Side-chain replacements in an antibody against a Crinkler effector domain

The target is the Crinkler effector protein N-terminal domain-containing protein from Rickenella mellea: MATPVGLIAHLPGEEEPFYVEVDLSALISGLKSKVQEARKHTALNGVHPDDLNLWKLEPPMRTVDLCARLSEMDISEFGVEMPSEDPVLNWFPTQPTSCVHFVVELGHFM

The starting antibody Fv, numbered sequentially along each chain, is: VH: QVQLVQSGSEVKKPGASVTVSCKASGYIFTFTYVHWVRQAPGQGLEWIGWIRVLNSEANYGQKFEDRVSMTRETSISTAYMELRSLRSDDTAVYYCLTVLFSDDGIFSYWGQGTLVTVSS VL: DIQMTQSPSTLSASVGDRVTITCRASQTVSDSLAWYQQKPGKAPNILIYKADFLANGVPARFSGGGSGTEFTLTISGLQPDDFATYYCQQSYSSPSTFGQGTKVEIK

The two are predicted to dock like this:
């Protein structure tokens, strides 16, 4: 039985990150589903998981550091987009630290 | 707060080009798509295309593919749409817009519009 | 391209009326349909997205319905502020396309 991994996500424009759990055997599309489920009654109300793009932070960082970087720098300088078809294990092979692990981008939506 | 401010109106002759700018403020520009939509006088809305700010990936409506270019300058939070080989039926108000996370789902934010008039 | 057809093109109504605008797609757009309101000289504002979700700040008298190829926008208890032009938009397939619009006028 695959062990779940706990990840901390950030939605741009919010002050507080949030926690999601996903099986390491899942695809990134499954992580998108967990992200949507966690926020479906607030920011992600009516947003499908496929409308989300997830950006792994390299390295992971504390929320205060992320907010500062996002106001000064391009995410492409400290993050990598995770393709939906990739296994979660490829991106998070071990339980990461307690920093923010990925950022959620809303797709084109229109 | 969230604001998209477009460049001023333009008067052009057939065959010329126009570039409309769209300066964003009050949100994180990088994680967004900018869409361009136009509206001819007294007519409905027509989608032109979008640009993904992060990587400049763009998607254009087939009608516009050979005449439109969408770009951005991330350092000044500005998107651009160039329309080339103008003709009189390109006369329209051109809008930029984006879609953002909101407290209860999503919301769209629109620029004020830029009138482009194409006449001899 | 997916063609979006609205009906009626013009609708005359009185304050307090219940009005329904329909939007038909030439092929399925699943639930990827939005409704916009536009007043003269202004940019459109989103009302409904994903067929039936109210955008932030939109009054509860607006509601959306349908899926696939048939969609509706309903205004229950029409107010003076609601006299405007309404557009549907599909975002299921590129290029994104709009209906031709429905003008709601005072009777």

All structures and binding effects here are computed estimates, and only experiments could confirm them.

1. Heavy-chain G105H, in CDR-H3, makes predicted affinity fall sharply. The glycine forms a backbone-to-backbone hydrogen bond with target T42, whereas the variant cannot be placed reliably on the target. Such a close approach may leave no room for a histidine ring. The starting antibody remains the working design.

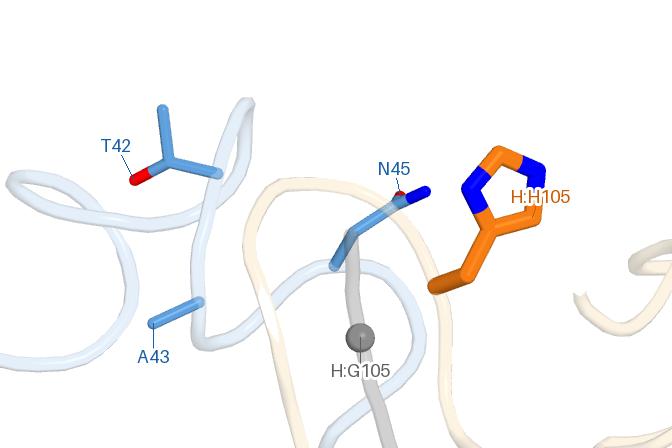
Heavy-chain G105H near target T42, A43 and N45, with the old side chain gray, the new one orange and target residues blue. Dashes in these pictures mark polar contacts in a single prediction; a bond that most other predictions lack is treated as absent in the text.

2. Heavy-chain F31Y, in CDR-H1, is strongly disfavored by the calculation. The phenylalanine rests against target P12, L70, I75, V103 and E105; with tyrosine, no dependable binding arrangement emerges. This mostly nonpolar patch may accommodate the added hydroxyl poorly, and the replacement is dropped.

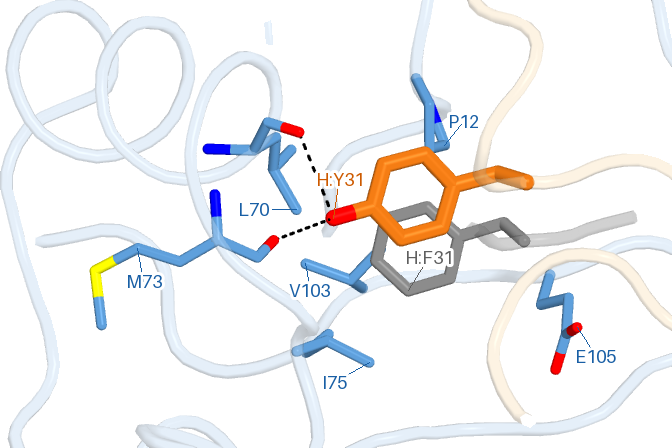
Heavy-chain F31Y beside target P12, L70, I75, V103 and E105.

3. With heavy-chain R52Y and V99A together, predicted affinity falls steeply. In CDR-H2, R52 forms salt bridges with target E81 and E105, while V99 in CDR-H3 meets target L106, F109 and M110. The variant's placement is uncertain. Losing the charge or shrinking the hydrophobic side chain could each be responsible, and neither replacement is kept.

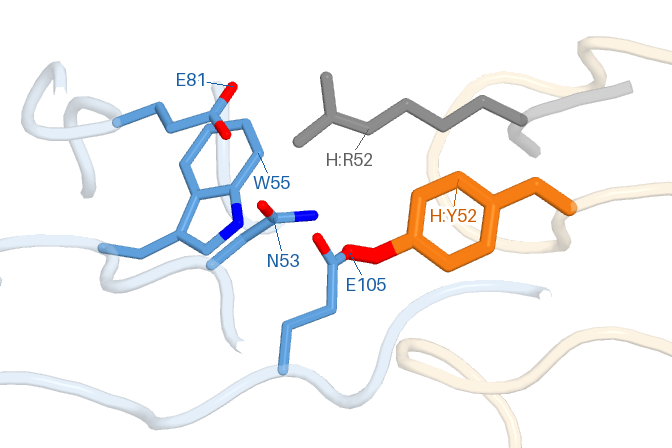
Heavy-chain R52Y near target W55, E81 and E105.

4. The calculation heavily disfavors heavy-chain I106T. This CDR-H3 isoleucine lies against target F109, and the threonine variant yields no trustworthy complex. A smaller, more polar side chain probably covers the aromatic ring less well, so isoleucine stays.

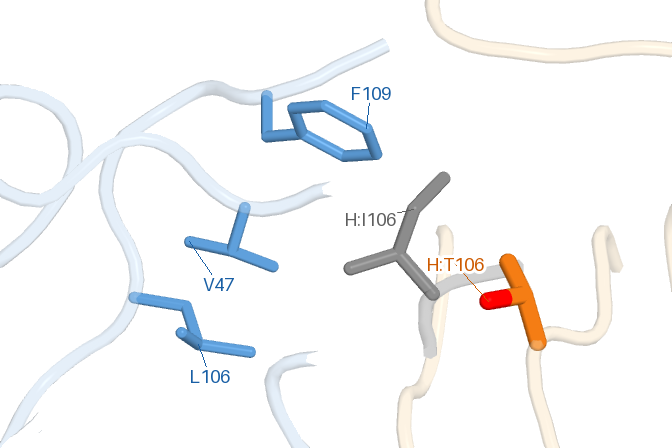
Heavy-chain I106T near target V47, L106 and F109.

5. Heavy-chain F31L raises predicted affinity substantially. Leucine retains the contacts with target P12, L70 and I75 but gives up V103 and E105. Target P12 also trades a contact with heavy-chain I28 for one with heavy-chain F101. Together with the tyrosine result, this suggests that the patch suits a smaller, flexible hydrophobic group better than a ring. This variant becomes the working design.

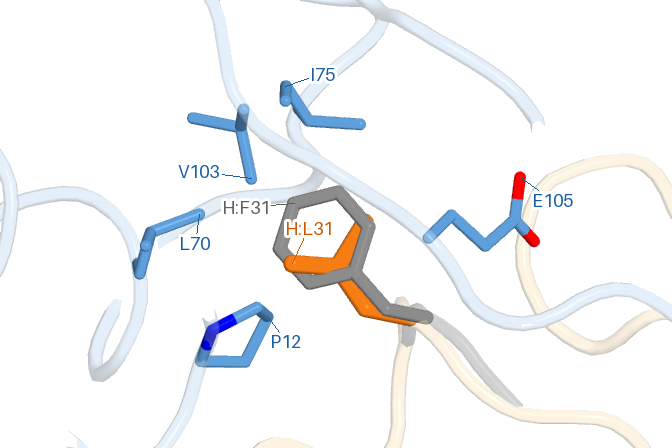
Heavy-chain F31L among target P12, L70, I75, V103 and E105.

6. Predicted affinity rises with heavy-chain L54A, in CDR-H2. Leucine touches target W55, D74 and I75; alanine keeps only W55, but its backbone hydrogen-bonds to target S76. Heavy-chain T30 gains a hydrogen bond to the target I75 backbone, and heavy-chain I28 and L31 reach target P12 and V103, respectively. Removing bulk may let the neighboring loop settle closer. L54A joins the working design.

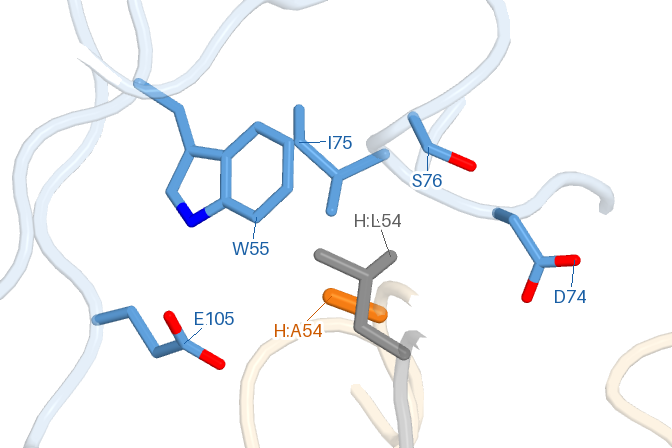
Heavy-chain L54A near target W55, D74, I75 and S76.

7. Heavy-chain Y33F, in CDR-H1, leaves predicted affinity about level. Both rings contact target E105, G107 and H108, but phenylalanine cannot make tyrosine's hydrogen bond to target N53. Nearby contacts reshuffle, with heavy-chain H35 losing its bond to the target H108 backbone and light-chain Q89 reaching target M110. The hydroxyl appears dispensable, but the working design keeps tyrosine.

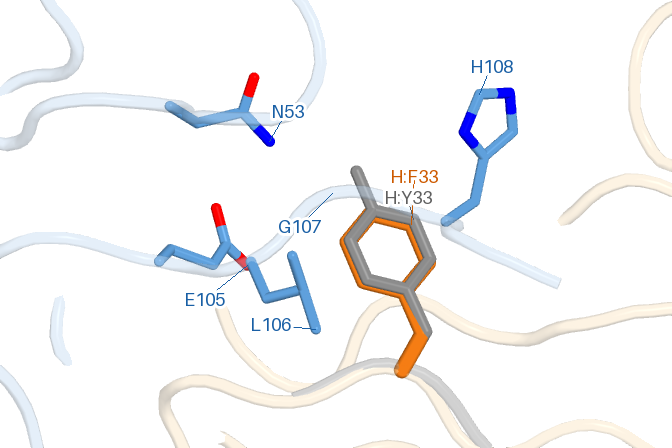
Heavy-chain Y33F beside target N53, E105, G107 and H108.

8. Combining heavy-chain H35R and S102L brings a large fall in predicted affinity. H35, in CDR-H1, hydrogen-bonds to the target H108 backbone and touches H108 and M110, while S102 in CDR-H3 only grazes target A43. The variant has no well-defined position on the target. A long, charged arginine might disrupt the histidine's site, but the two effects cannot be separated. Both are discarded.

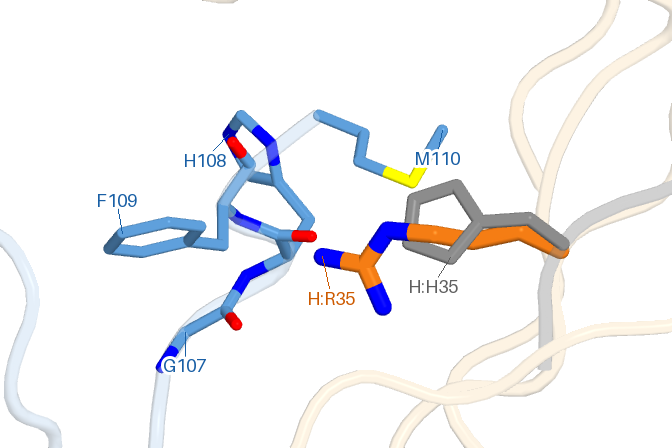
Heavy-chain H35R near target H108, F109 and M110, with the variant laid onto the earlier design's pose.

9. Heavy-chain T30I with L31F is strongly disfavored by the calculation. Isoleucine keeps threonine's contacts with target L70, D74 and I75 but loses the hydrogen bond to the I75 backbone. Phenylalanine adds target W55 and E105 to leucine's contacts. Elsewhere, heavy-chain A54 loses its bond to target S76, and heavy-chain T74 parts from target D74. Variant 5 makes the returning ring a plausible cause, though this pair cannot establish it. Neither is retained.

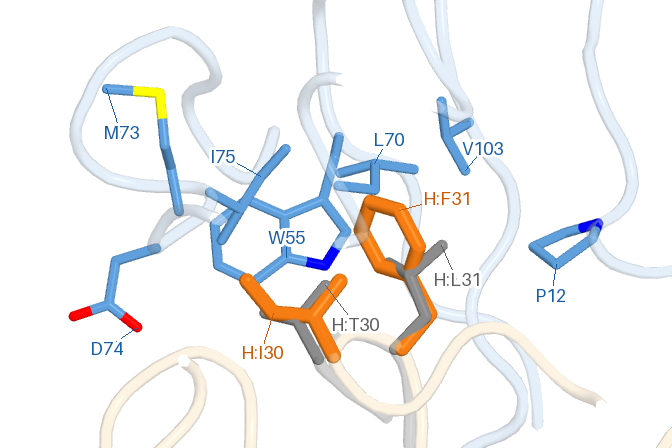
Heavy-chain L31F and T30I near target P12, W55, L70, D74 and I75.

10. Predicted affinity falls markedly with heavy-chain Y33N. Asparagine makes no lasting target contact, giving up tyrosine's hold on target N53, E105, G107 and H108. The hydrogen bonds from heavy-chain H35 and A54 also disappear, as does a salt bridge between heavy-chain R72 and target D74. Since phenylalanine is tolerated, the missing ring is the likely problem. Tyrosine stays.

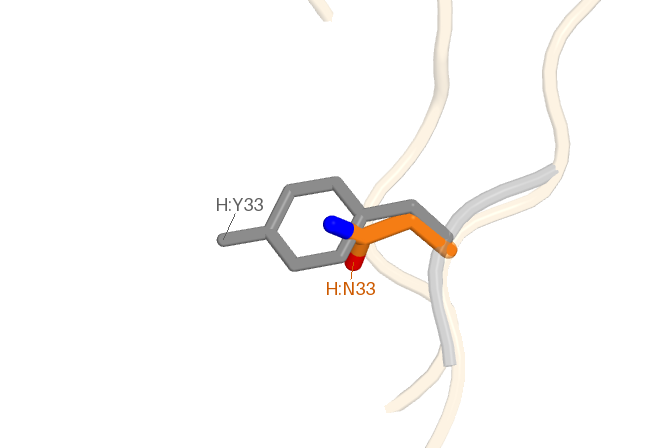
Heavy-chain Y33N, with the old binder laid onto the new pose and no target residue close enough to draw.

11. Pairing heavy-chain L31Y with light-chain F53A lowers predicted affinity greatly. Tyrosine reaches the same target residues as leucine: P12, L70, I75 and V103. In CDR-L2, phenylalanine covers target N45 and G46, whereas alanine merely brushes G46. Heavy-chain T30 and light-chain S91 also lose hydrogen bonds to the target backbone. Crowding at one site or lost coverage at the other could be responsible, and the pair is set aside.

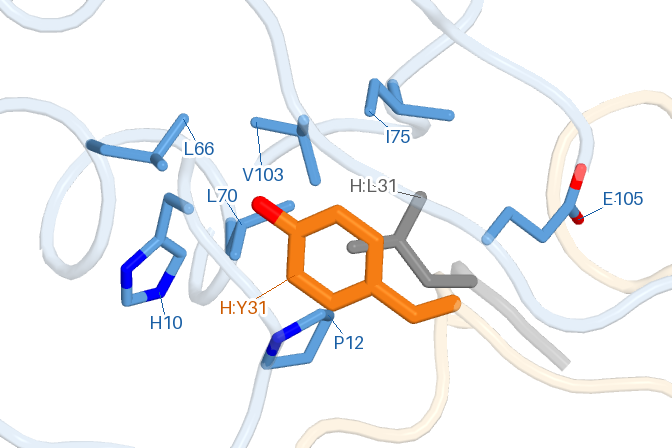
Heavy-chain L31Y among target P12, L70, I75 and V103.

12. Heavy-chain Y33L is disfavored by the calculation. Leucine still meets target G107 and H108 but misses N53 and E105. Heavy-chain H35 also lets go of target H108, and heavy-chain V99 of target F109. Leucine apparently fills part of the ring's role, consistent with a milder penalty than asparagine's. The working design is unchanged.

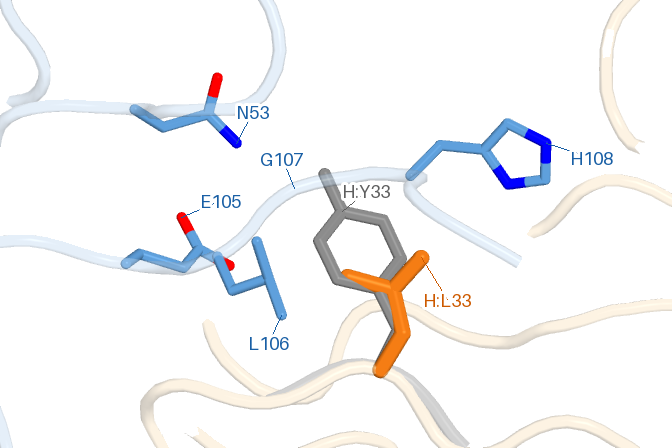
Heavy-chain Y33L beside target N53, E105, G107 and H108.

13. With heavy-chain T30I and D103P, predicted affinity rises. Isoleucine keeps the contacts with target L70, D74 and I75, without threonine's hydrogen bond. In CDR-H3, proline skims target T42 and A43 just as aspartate does, and heavy-chain D104 now bonds to target N45 through its own backbone. The heavy-chain A54 hydrogen bond and R72 salt bridge are lost. Better nonpolar packing or a stiffer loop might outweigh these losses, but neither replacement can be credited alone. Both enter the working design.

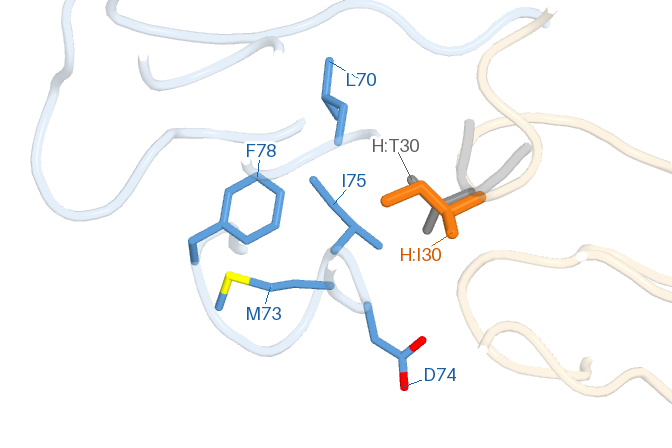
Heavy-chain T30I near target L70, D74, I75 and F78.

14. Light-chain S91G, in CDR-L3, has little effect on predicted affinity. Serine hydrogen-bonds to the target F109 backbone and touches target M110, while glycine keeps only a faint contact with M110. The serine's interactions therefore seem to contribute little overall. With no gain, the replacement is not adopted.

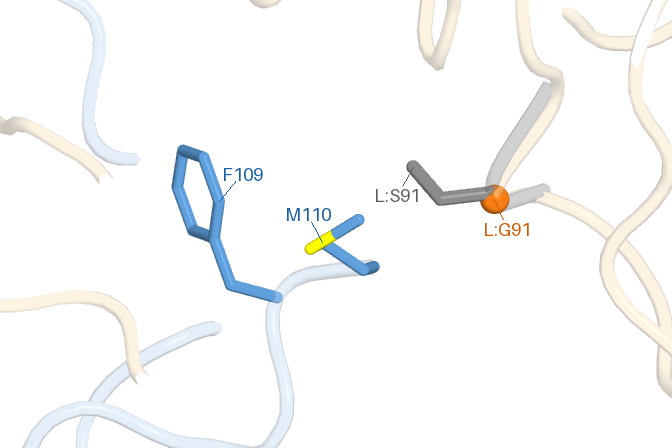
Light-chain S91G beside target F109 and M110.

15. The calculation is essentially indifferent to heavy-chain S102I. Serine lightly brushes target T42 and A43, and isoleucine only A43. Heavy-chain F101 gains contacts with target V104 and E105, and heavy-chain P103 forms a backbone hydrogen bond with target A43, without net benefit. This side chain probably lies too near the interface edge to matter much, and serine stays.

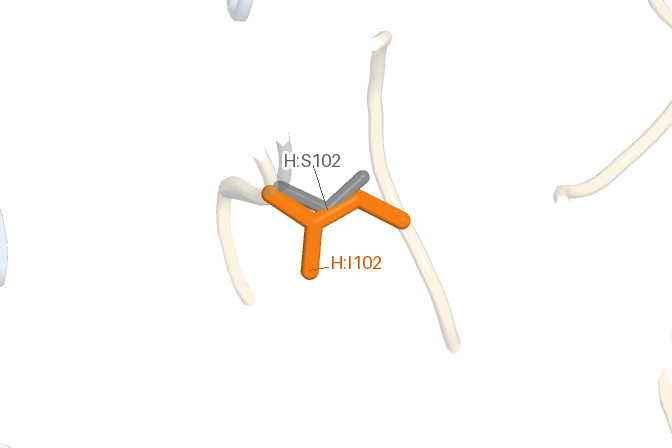
Heavy-chain S102I, with no target residue close enough to draw.

16. Heavy-chain L31F on its own makes predicted affinity fall sharply. Both side chains contact target P12, W55, L70, I75, V103 and E105. Elsewhere, heavy-chain F101 gains target V104 and heavy-chain V99 loses target F109. These contacts do not explain so large a penalty, but a ring that fits too tightly would agree with every variant at this position. Leucine is kept.

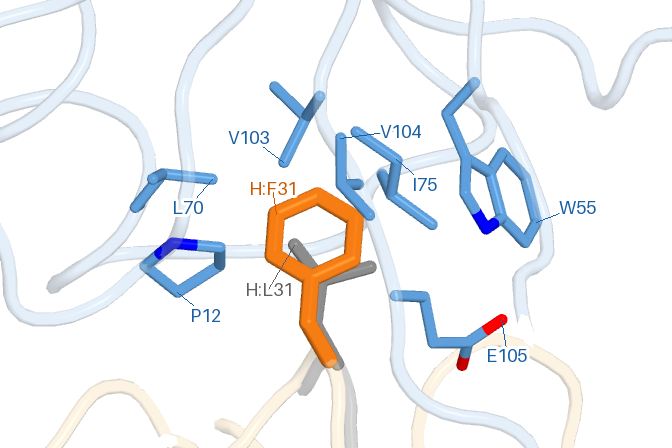
Heavy-chain L31F among target P12, W55, L70, I75, V103 and E105.

The best design overall is variant 13, which carries heavy-chain T30I, F31L, L54A and D103P. Its modelled interface is confidently placed, and its predicted affinity is far above that of the starting antibody.

Its sequence is: VH: QVQLVQSGSEVKKPGASVTVSCKASGYIFILTYVHWVRQAPGQGLEWIGWIRVANSEANYGQKFEDRVSMTRETSISTAYMELRSLRSDDTAVYYCLTVLFSPDGIFSYWGQGTLVTVSS VL: DIQMTQSPSTLSASVGDRVTITCRASQTVSDSLAWYQQKPGKAPNILIYKADFLANGVPARFSGGGSGTEFTLTISGLQPDDFATYYCQQSYSSPSTFGQGTKVEIK

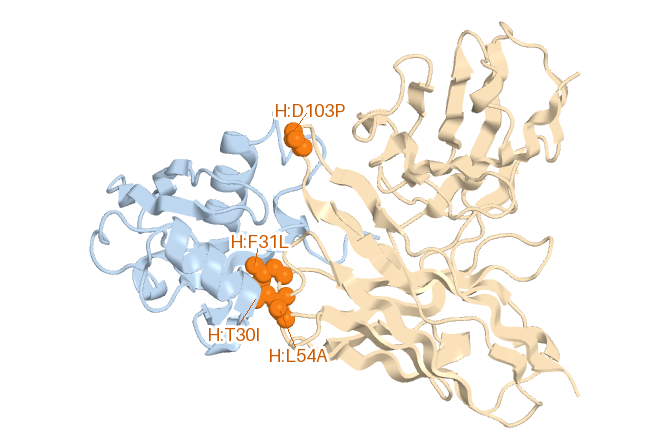
The final complex, with the target pale blue, the binder pale orange and the side chains that differ from the start as orange spheres.

For this target, the predictions favor leucine at heavy-chain 31 against target P12, L70 and I75, a small residue at heavy-chain 54 beside target W55, and an aromatic ring at heavy-chain 33 against target G107 and H108. In CDR-H3, they favor glycine at 105 and hydrophobic isoleucine at 106. Heavy-chain I30 and P103 are supported only as a pair.

The modelled interface also rests on heavy-chain R52 pairing with target E81 and E105, heavy-chain H35 and V99 engaging the target's L106 to M110 stretch, and light-chain F53 covering target N45 and G46. These are replaced only in combinations, so their individual importance is uncertain. Heavy-chain F101, against a hydrophobic target patch, and light-chain K50, paired with target D51, are untested. Heavy-chain 102 and light-chain 91 appear more tolerant.

The predictions argue against a ring at heavy-chain 31, removing the ring at 33, bulk at 105 and a small polar residue at 106. Fit appears to matter more than simply adding contacts.